A tryptophan on a loop of the target, a phage tail protein from Selenomonas, was the most distinctive residue of this site. A 69-residue minibinder started with its first helix against that side chain, the following loop across the neighboring strands, and its second helix also touching the target.

Target sequence: MDTWTTYEDACKHVGEMMETLKERLEYVSKPLEQMECLYAKGVTKVCRPDAAGRKKRCRVGMKYQWKTELSTADAEQIWGAFQRFFAETPFSNIERMENNEELGRYTFTAVDAIGDEISCNIYLPNEWNIPQICLTAFVASRYRAADDTEAS

Starting binder: MLSEKEKLQIMADNLKQILKDSDLSPDSEISVYYDPEKKEFIAKISKDGKVVSIKSAKDQKELLEKLEQ

A model of the two together, with the target as the first chain:
């Protein structure tokens, strides 16, 4: 069921999902297809040891960003693609945060049971936004493969 | 009709949210505000309770570009 038991495995699988989702969004959205996508991965964050003082858990974020202008119709199309992409995945908690859409800001999230999150944030062109779309993932904290062995 | 003060507050809030949404260091604290005396947007980024970056600019795009460098 879940092959993401270590930090390294989770980074690999979430990274692969992010790349596939990026390609799917570019396929359905001309503004994304025609714009260079910028990739970044954050520094690995080492969390404090567990309550027993053993093993350190790690987490990291990563993103794809398109500095392009989208319409409301583009945002709705991307929402549809986002929903379809996660429909048959472990990311079963799929939500759309509607409270900022009157400000031209769209937020879609998909979260799995362990807390891995992939989100899509869209900022439409208006006088107070910087137009862009950002696809971001946060890998929930896990032990590294080296630390997932016998507790000392 | 929005006043200039209200528009500037919305601009600062939107920039803060852009930085939070794209921030790959999820433990960072981000504050963005407009200083009416300097006529600048100011972004302050803190980690573990310590300020690690302060940047300012006259508009949102310039400030975001400074923070992305």
């Amino acid at each position: 069921m879940d092959t993401w038991t270590t930090y390294e495995d989770a980074c690999k699988h979430v990274g692969e999902m992010m790349e596939t989702l990026k390609e799917r969004l570019e396929y359905v959205s001309k503004p994304l297809e025609q714009m260079e996508c910028l990739y970044a991965k954050g520094v690995t964050k080492v969390c404090r040891p567990d309550a027993a003082g053993r093993k350190k858990r790690c987490r990291v974020g990563m993103k794809y960003q398109w500095k392009t202008e989208l319409s409301t119709a583009d945002a709705e199309q991307i929402w549809g693609a986002f929903q379809r992409f996660f429909a048959e995945t472990p990311f079963s908690n799929i939500e759309r945060m509607e409270n900022n859409e009157e400000l031209g800001r769209y937020t879609f999230t998909a979260v799995d049971a362990i807390g891995d999150e992939i989100s899509c944030n869209i900022y439409l062109p208006n006088e107070w936004n910087i137009p862009q779309i950002c696809l971001t993932a946060f890998v929930a904290s896990r032990y590294r493969a080296a630390d997932d062995t016998e507790a000392s | 009709m929005l006043s200039e003060k209200e528009k500037l507050q919305i601009m600062a809030d939107n920039l803060k949210q852009i930085l939070k949404d794209s921030d790959l260091s999820p433990d960072s604290e981000i504050s963005v505000y407009y200083d009416p005396e300097k006529k600048e947007f100011i972004a302050k980024i803190s980690k573990d309770g310590k300020v690690v970056s302060i940047k300012s600019a006259k508009d949102q795009k310039e400030l975001l570009e400074k923070l992305e460098q």

All structures and binding effects here were computed, and none was tested experimentally.

The first trial put glutamate in place of Lys61, a second-helix binder residue that grazed the target's Ile130. In the model, this appeared to leave binding no better or worse. Glutamate rested against Ile130 without evident benefit, so the starting design remained the baseline, the best design so far.

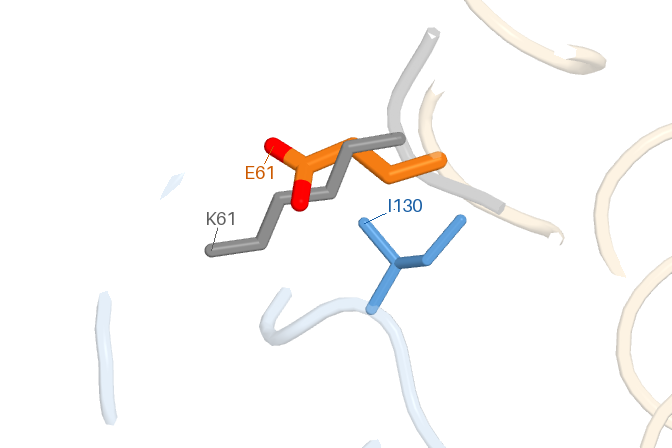
Glutamate in place of Lys61 near Ile130, with the old side chain gray, the new one orange and target residues blue. Each close-up shows one of several predicted models, with close polar atoms joined by dashes; the text goes by what most predictions agree on, which may be fewer bonds.

Next came lysine in place of Asp21, a first-helix residue that touched the target's Asn121 and hydrogen-bonded to Tyr123 and, through its backbone, Thr136. Predicted binding went down. No reliable pose emerged, though a long, positive side chain probably suited these polar partners poorly.

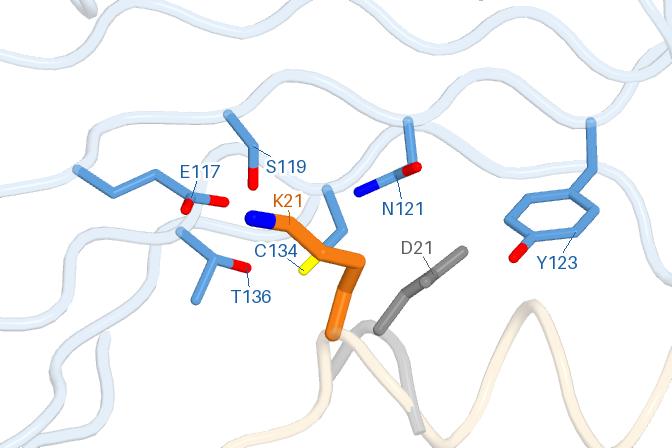
Lysine in place of Asp21, laid onto the baseline pose near target Asn121, Tyr123 and Thr136.

Glutamate in place of Gln60 altered a second-helix residue that lay against the target's Ile130 and hydrogen-bonded to the backbone of Trp128. The computed outcome was a large loss, and the binder could not be placed with confidence. Glutamate lacks glutamine's hydrogen-bond donor, and its charge may have been costly to bury.

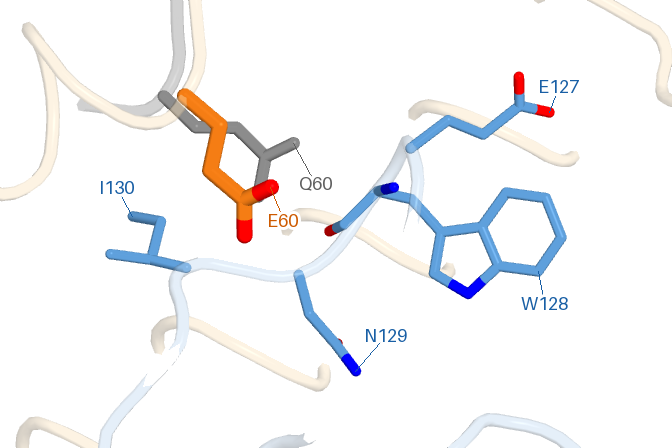
Glutamate in place of Gln60, overlaid on the baseline pose beside target Trp128 and Ile130.

Methionine in place of Leu2 changed a contact between the binder's N-terminal loop and the target's Trp128. It did not appreciably alter predicted binding. Methionine covered the same ring, apparently as well as leucine, although the binder's Gln17 lost a backbone hydrogen bond to target Tyr123.

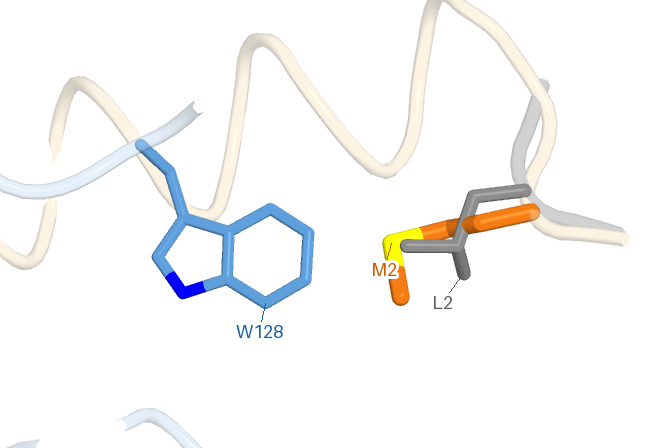
Methionine in place of Leu2 beside target Trp128.

Phenylalanine in place of Leu24 enlarged a binder loop residue nestled against the target's Ala40 to Gly42 and Gly61 to Lys63. Modeled binding appeared about the same. The ring traded Ala40 for the target's Phe138, while polar contacts elsewhere came and went, perhaps canceling out.

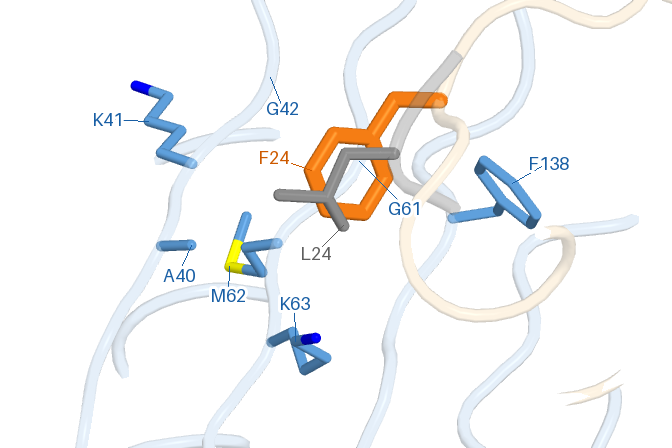
Phenylalanine in place of Leu24 among target Ala40, Met62, Lys63 and Phe138.

Aspartate in place of Leu15 changed a first-helix residue that only brushed the target's Ile130. Predicted binding fell sharply, with no dependable pose. So slight a contact hardly explained this; leucine may have supported the binder's own fold, and aspartate is also a poor helix former.

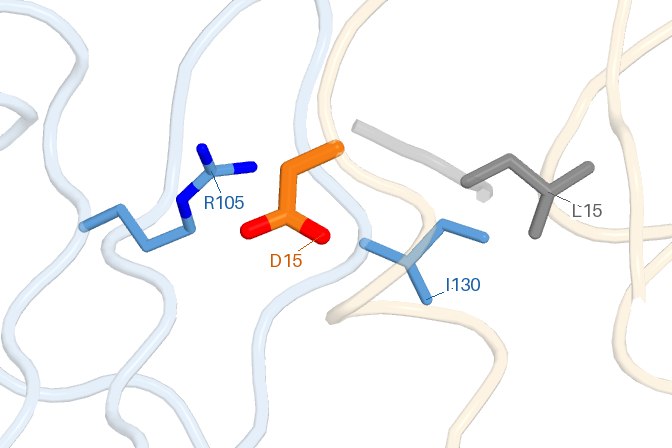
Aspartate in place of Leu15, laid onto the baseline pose near target Arg105 and Ile130.

The next trial put arginine in place of Pro26, a loop residue resting on the target's Phe138. The predicted outcome was a large improvement, and this became the baseline. Arginine kept the Phe138 contact, formed a salt bridge with target Glu117 and hydrogen-bonded through its backbone to target Arg59. Its reach and charge probably drove the gain, though other contacts shifted too, and the binder's Asp27 lost its salt bridge to Arg59.

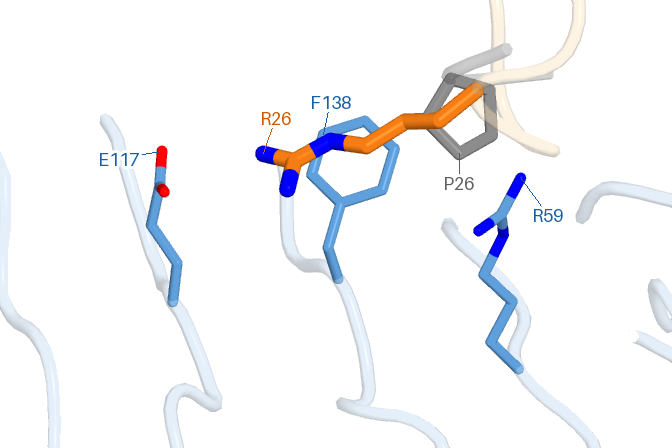
Arginine in place of Pro26 with target Arg59, Glu117 and Phe138.

Isoleucine in place of Leu24 reshaped the residue between the target's Ala40 and Met62 segments, which in this baseline also shared a backbone hydrogen bond with Gly61. The replacement did not noticeably alter computed binding. Isoleucine lost that bond but kept the same neighbors, suggesting that hydrophobic bulk mattered more than exact shape.

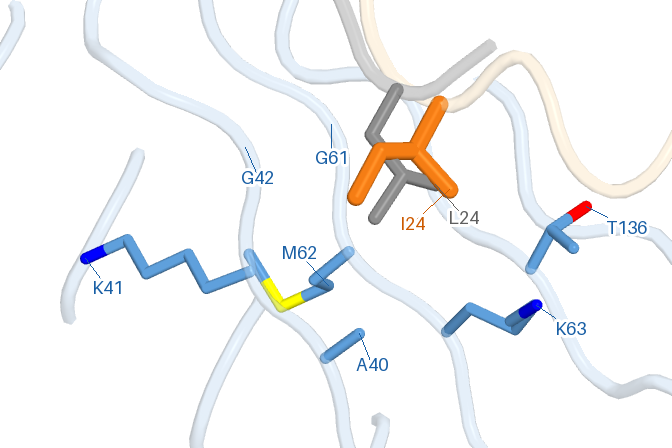
Isoleucine in place of Leu24 among target Ala40, Gly42, Gly61 and Met62.

Alanine in place of Ser22 removed a first-helix hydroxyl that hydrogen-bonded to the target's Lys63. The model suggested neither stronger nor weaker binding. Alanine scarcely reached the lysine, so that bond seemed dispensable.

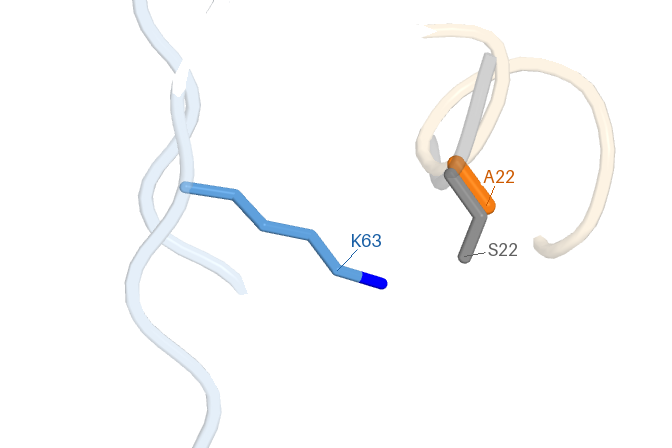
Alanine in place of Ser22 beside target Lys63.

Serine in place of Leu24 put a small polar group where leucine had lain against the target's Ala40 and Met62 segments. Expected binding dropped steeply. Serine touched target Gly61, Met62 and Thr136 and hydrogen-bonded to the Met62 backbone, but lost Ala40 to Gly42 and Lys63. The binder's Asp21, Ser22 and Ser25 also lost hydrogen bonds, so a bulky hydrophobic residue probably anchored this whole stretch.

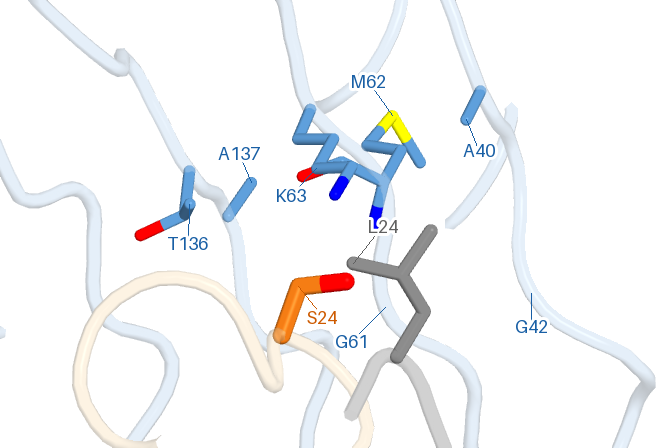
Serine in place of Leu24 near target Gly61, Met62 and Thr136.

Glycine in place of Asp21 deleted a side chain that by then hydrogen-bonded to the target's Asn121 and Tyr123. The modeled result was a large loss, with no trustworthy pose. Removing those bonds and loosening the helix could both have contributed.

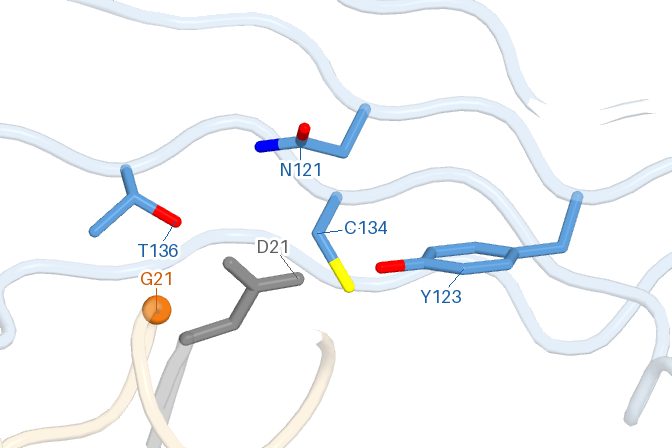
Glycine in place of Asp21 near target Asn121 and Tyr123.

Isoleucine in place of Leu2 revisited the N-terminal contact with the target's Trp128. Predicted binding was essentially unaltered. Isoleucine still met the ring, suggesting tolerance for different hydrophobic shapes, while the binder's Asp27 stopped packing against target Lys45.

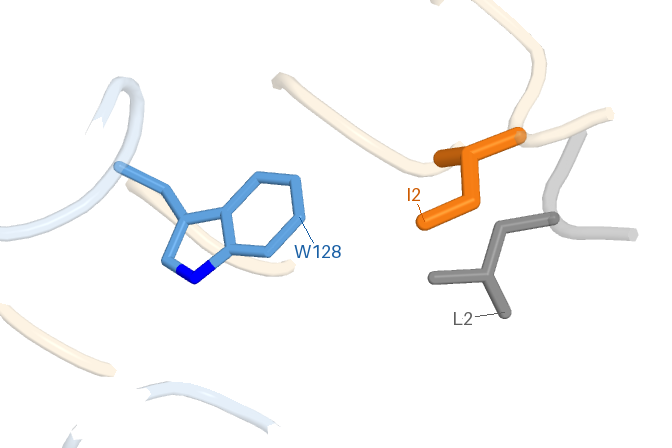
Isoleucine in place of Leu2 beside target Trp128.

Glutamate in place of Asp21 lengthened the acid bonded to the target's Asn121 and Tyr123. In the model, this appeared to make the binder better at binding, and it was carried forward alongside Arg26. Glutamate kept both hydrogen bonds and also leaned on Tyr123. The extra methylene likely added packing while preserving the carboxylate that lysine and glycine lacked.

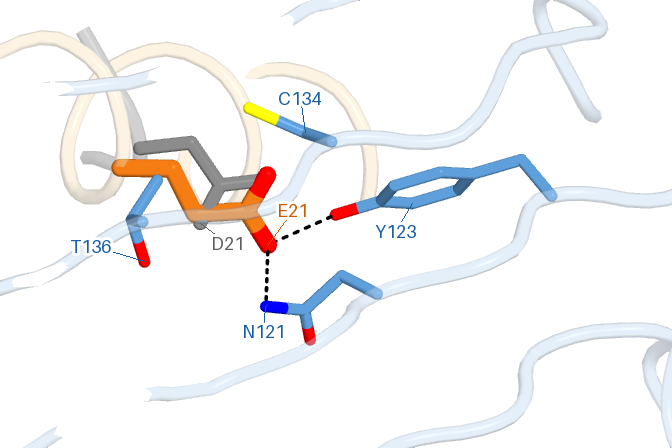
Glutamate in place of Asp21 with target Asn121, Tyr123, Cys134 and Thr136.

Phenylalanine in place of Glu21 then exchanged that partner of the target's Asn121 and Tyr123 for an aromatic ring. Computed binding went far down, and the pose was uncertain. The ring could not replace the carboxylate's hydrogen bonds, which may explain the drop.

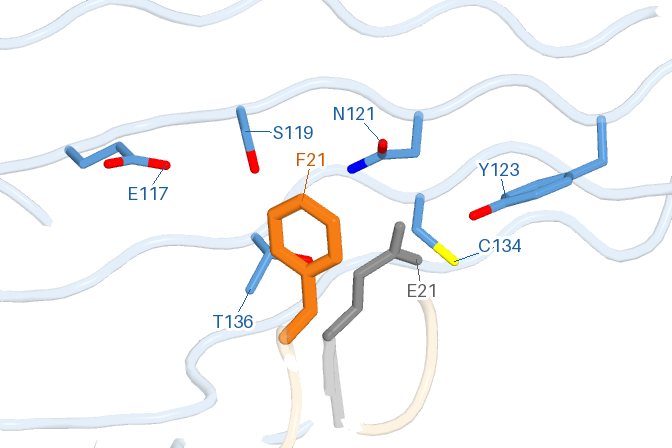
Phenylalanine in place of Glu21, overlaid on the baseline pose near target Asn121 and Tyr123.

Arginine in place of Met11 changed a first-helix residue lying against the target's Trp128. The predicted outcome was an improvement, and the replacement joined the baseline. Arginine kept the contact, possibly adding a cation–pi attraction to the indole. The binder's Asn14 traded hydrogen bonds with target Arg105 and the Trp128 backbone for one with the Ile130 backbone. The backbone of binder Ile10 picked up Arg105, and binder Lys7 lost its salt bridge to target Glu127, so the source of the gain was unclear.

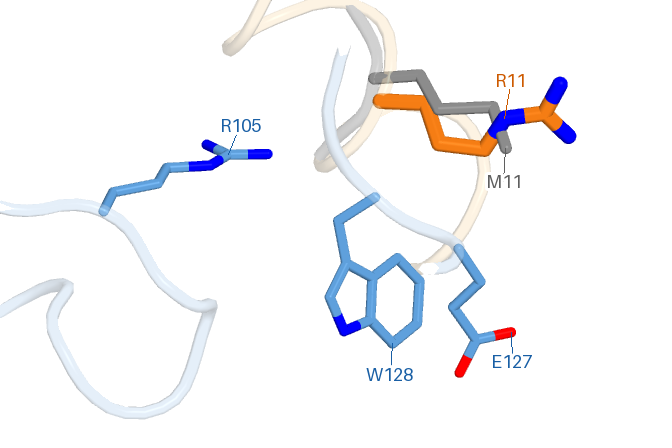
Arginine in place of Met11 with target Arg105, Glu127 and Trp128.

Glutamate in place of Arg26 reversed the charge of the loop residue that paired with the target's Glu117 and touched Arg59 and Phe138. This greatly reduced predicted binding and left no convincing pose. Repulsion from Glu117 was the likely cause, and arginine stayed.

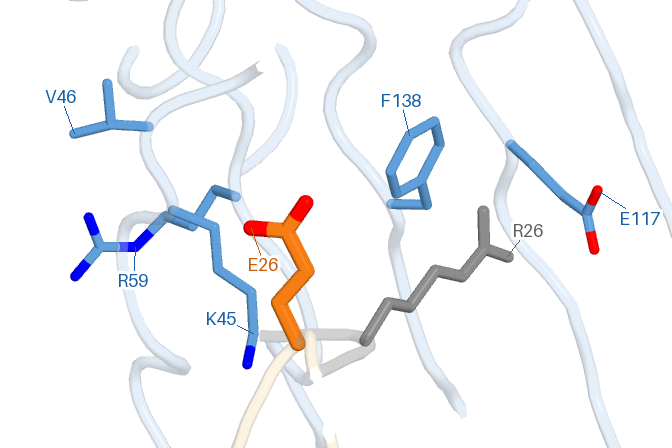
Glutamate in place of Arg26, laid onto the baseline pose near target Arg59, Glu117 and Phe138.

The best design combined Arg11, Glu21 and Arg26, and was predicted to bind far better than the start, with a confidently modeled interface.

Final binder: MLSEKEKLQIRADNLKQILKESDLSRDSEISVYYDPEKKEFIAKISKDGKVVSIKSAKDQKELLEKLEQ

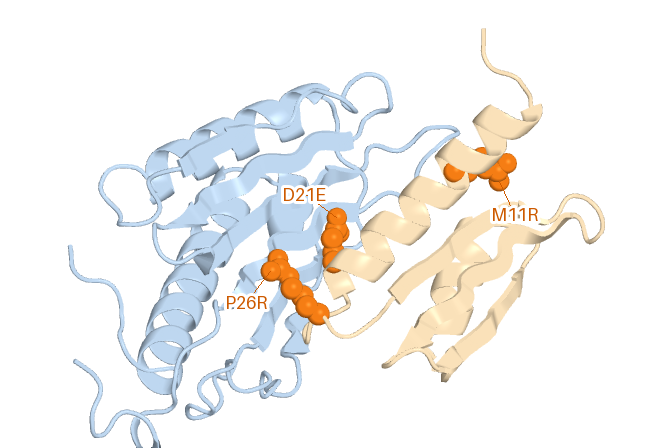
The final complex, with the target pale blue, the binder pale orange and side chains that differ from the start as orange spheres.

Overall, the predictions favored arginine at binder position 26, reaching the target's Glu117 and Phe138, and an acid at 21, preferably glutamate, for the target's Asn121 and Tyr123. Position 24 called for hydrophobic bulk against the target's Ala40 and Met62 segments, with leucine, isoleucine and phenylalanine about equal. Against the target's Trp128, arginine was preferred to methionine at binder position 11, while leucine, methionine or isoleucine served at 2.

In the binder, the predictions argued against acids in place of Leu15, Arg26 or Gln60, against serine at 24, and against lysine, glycine or phenylalanine at 21.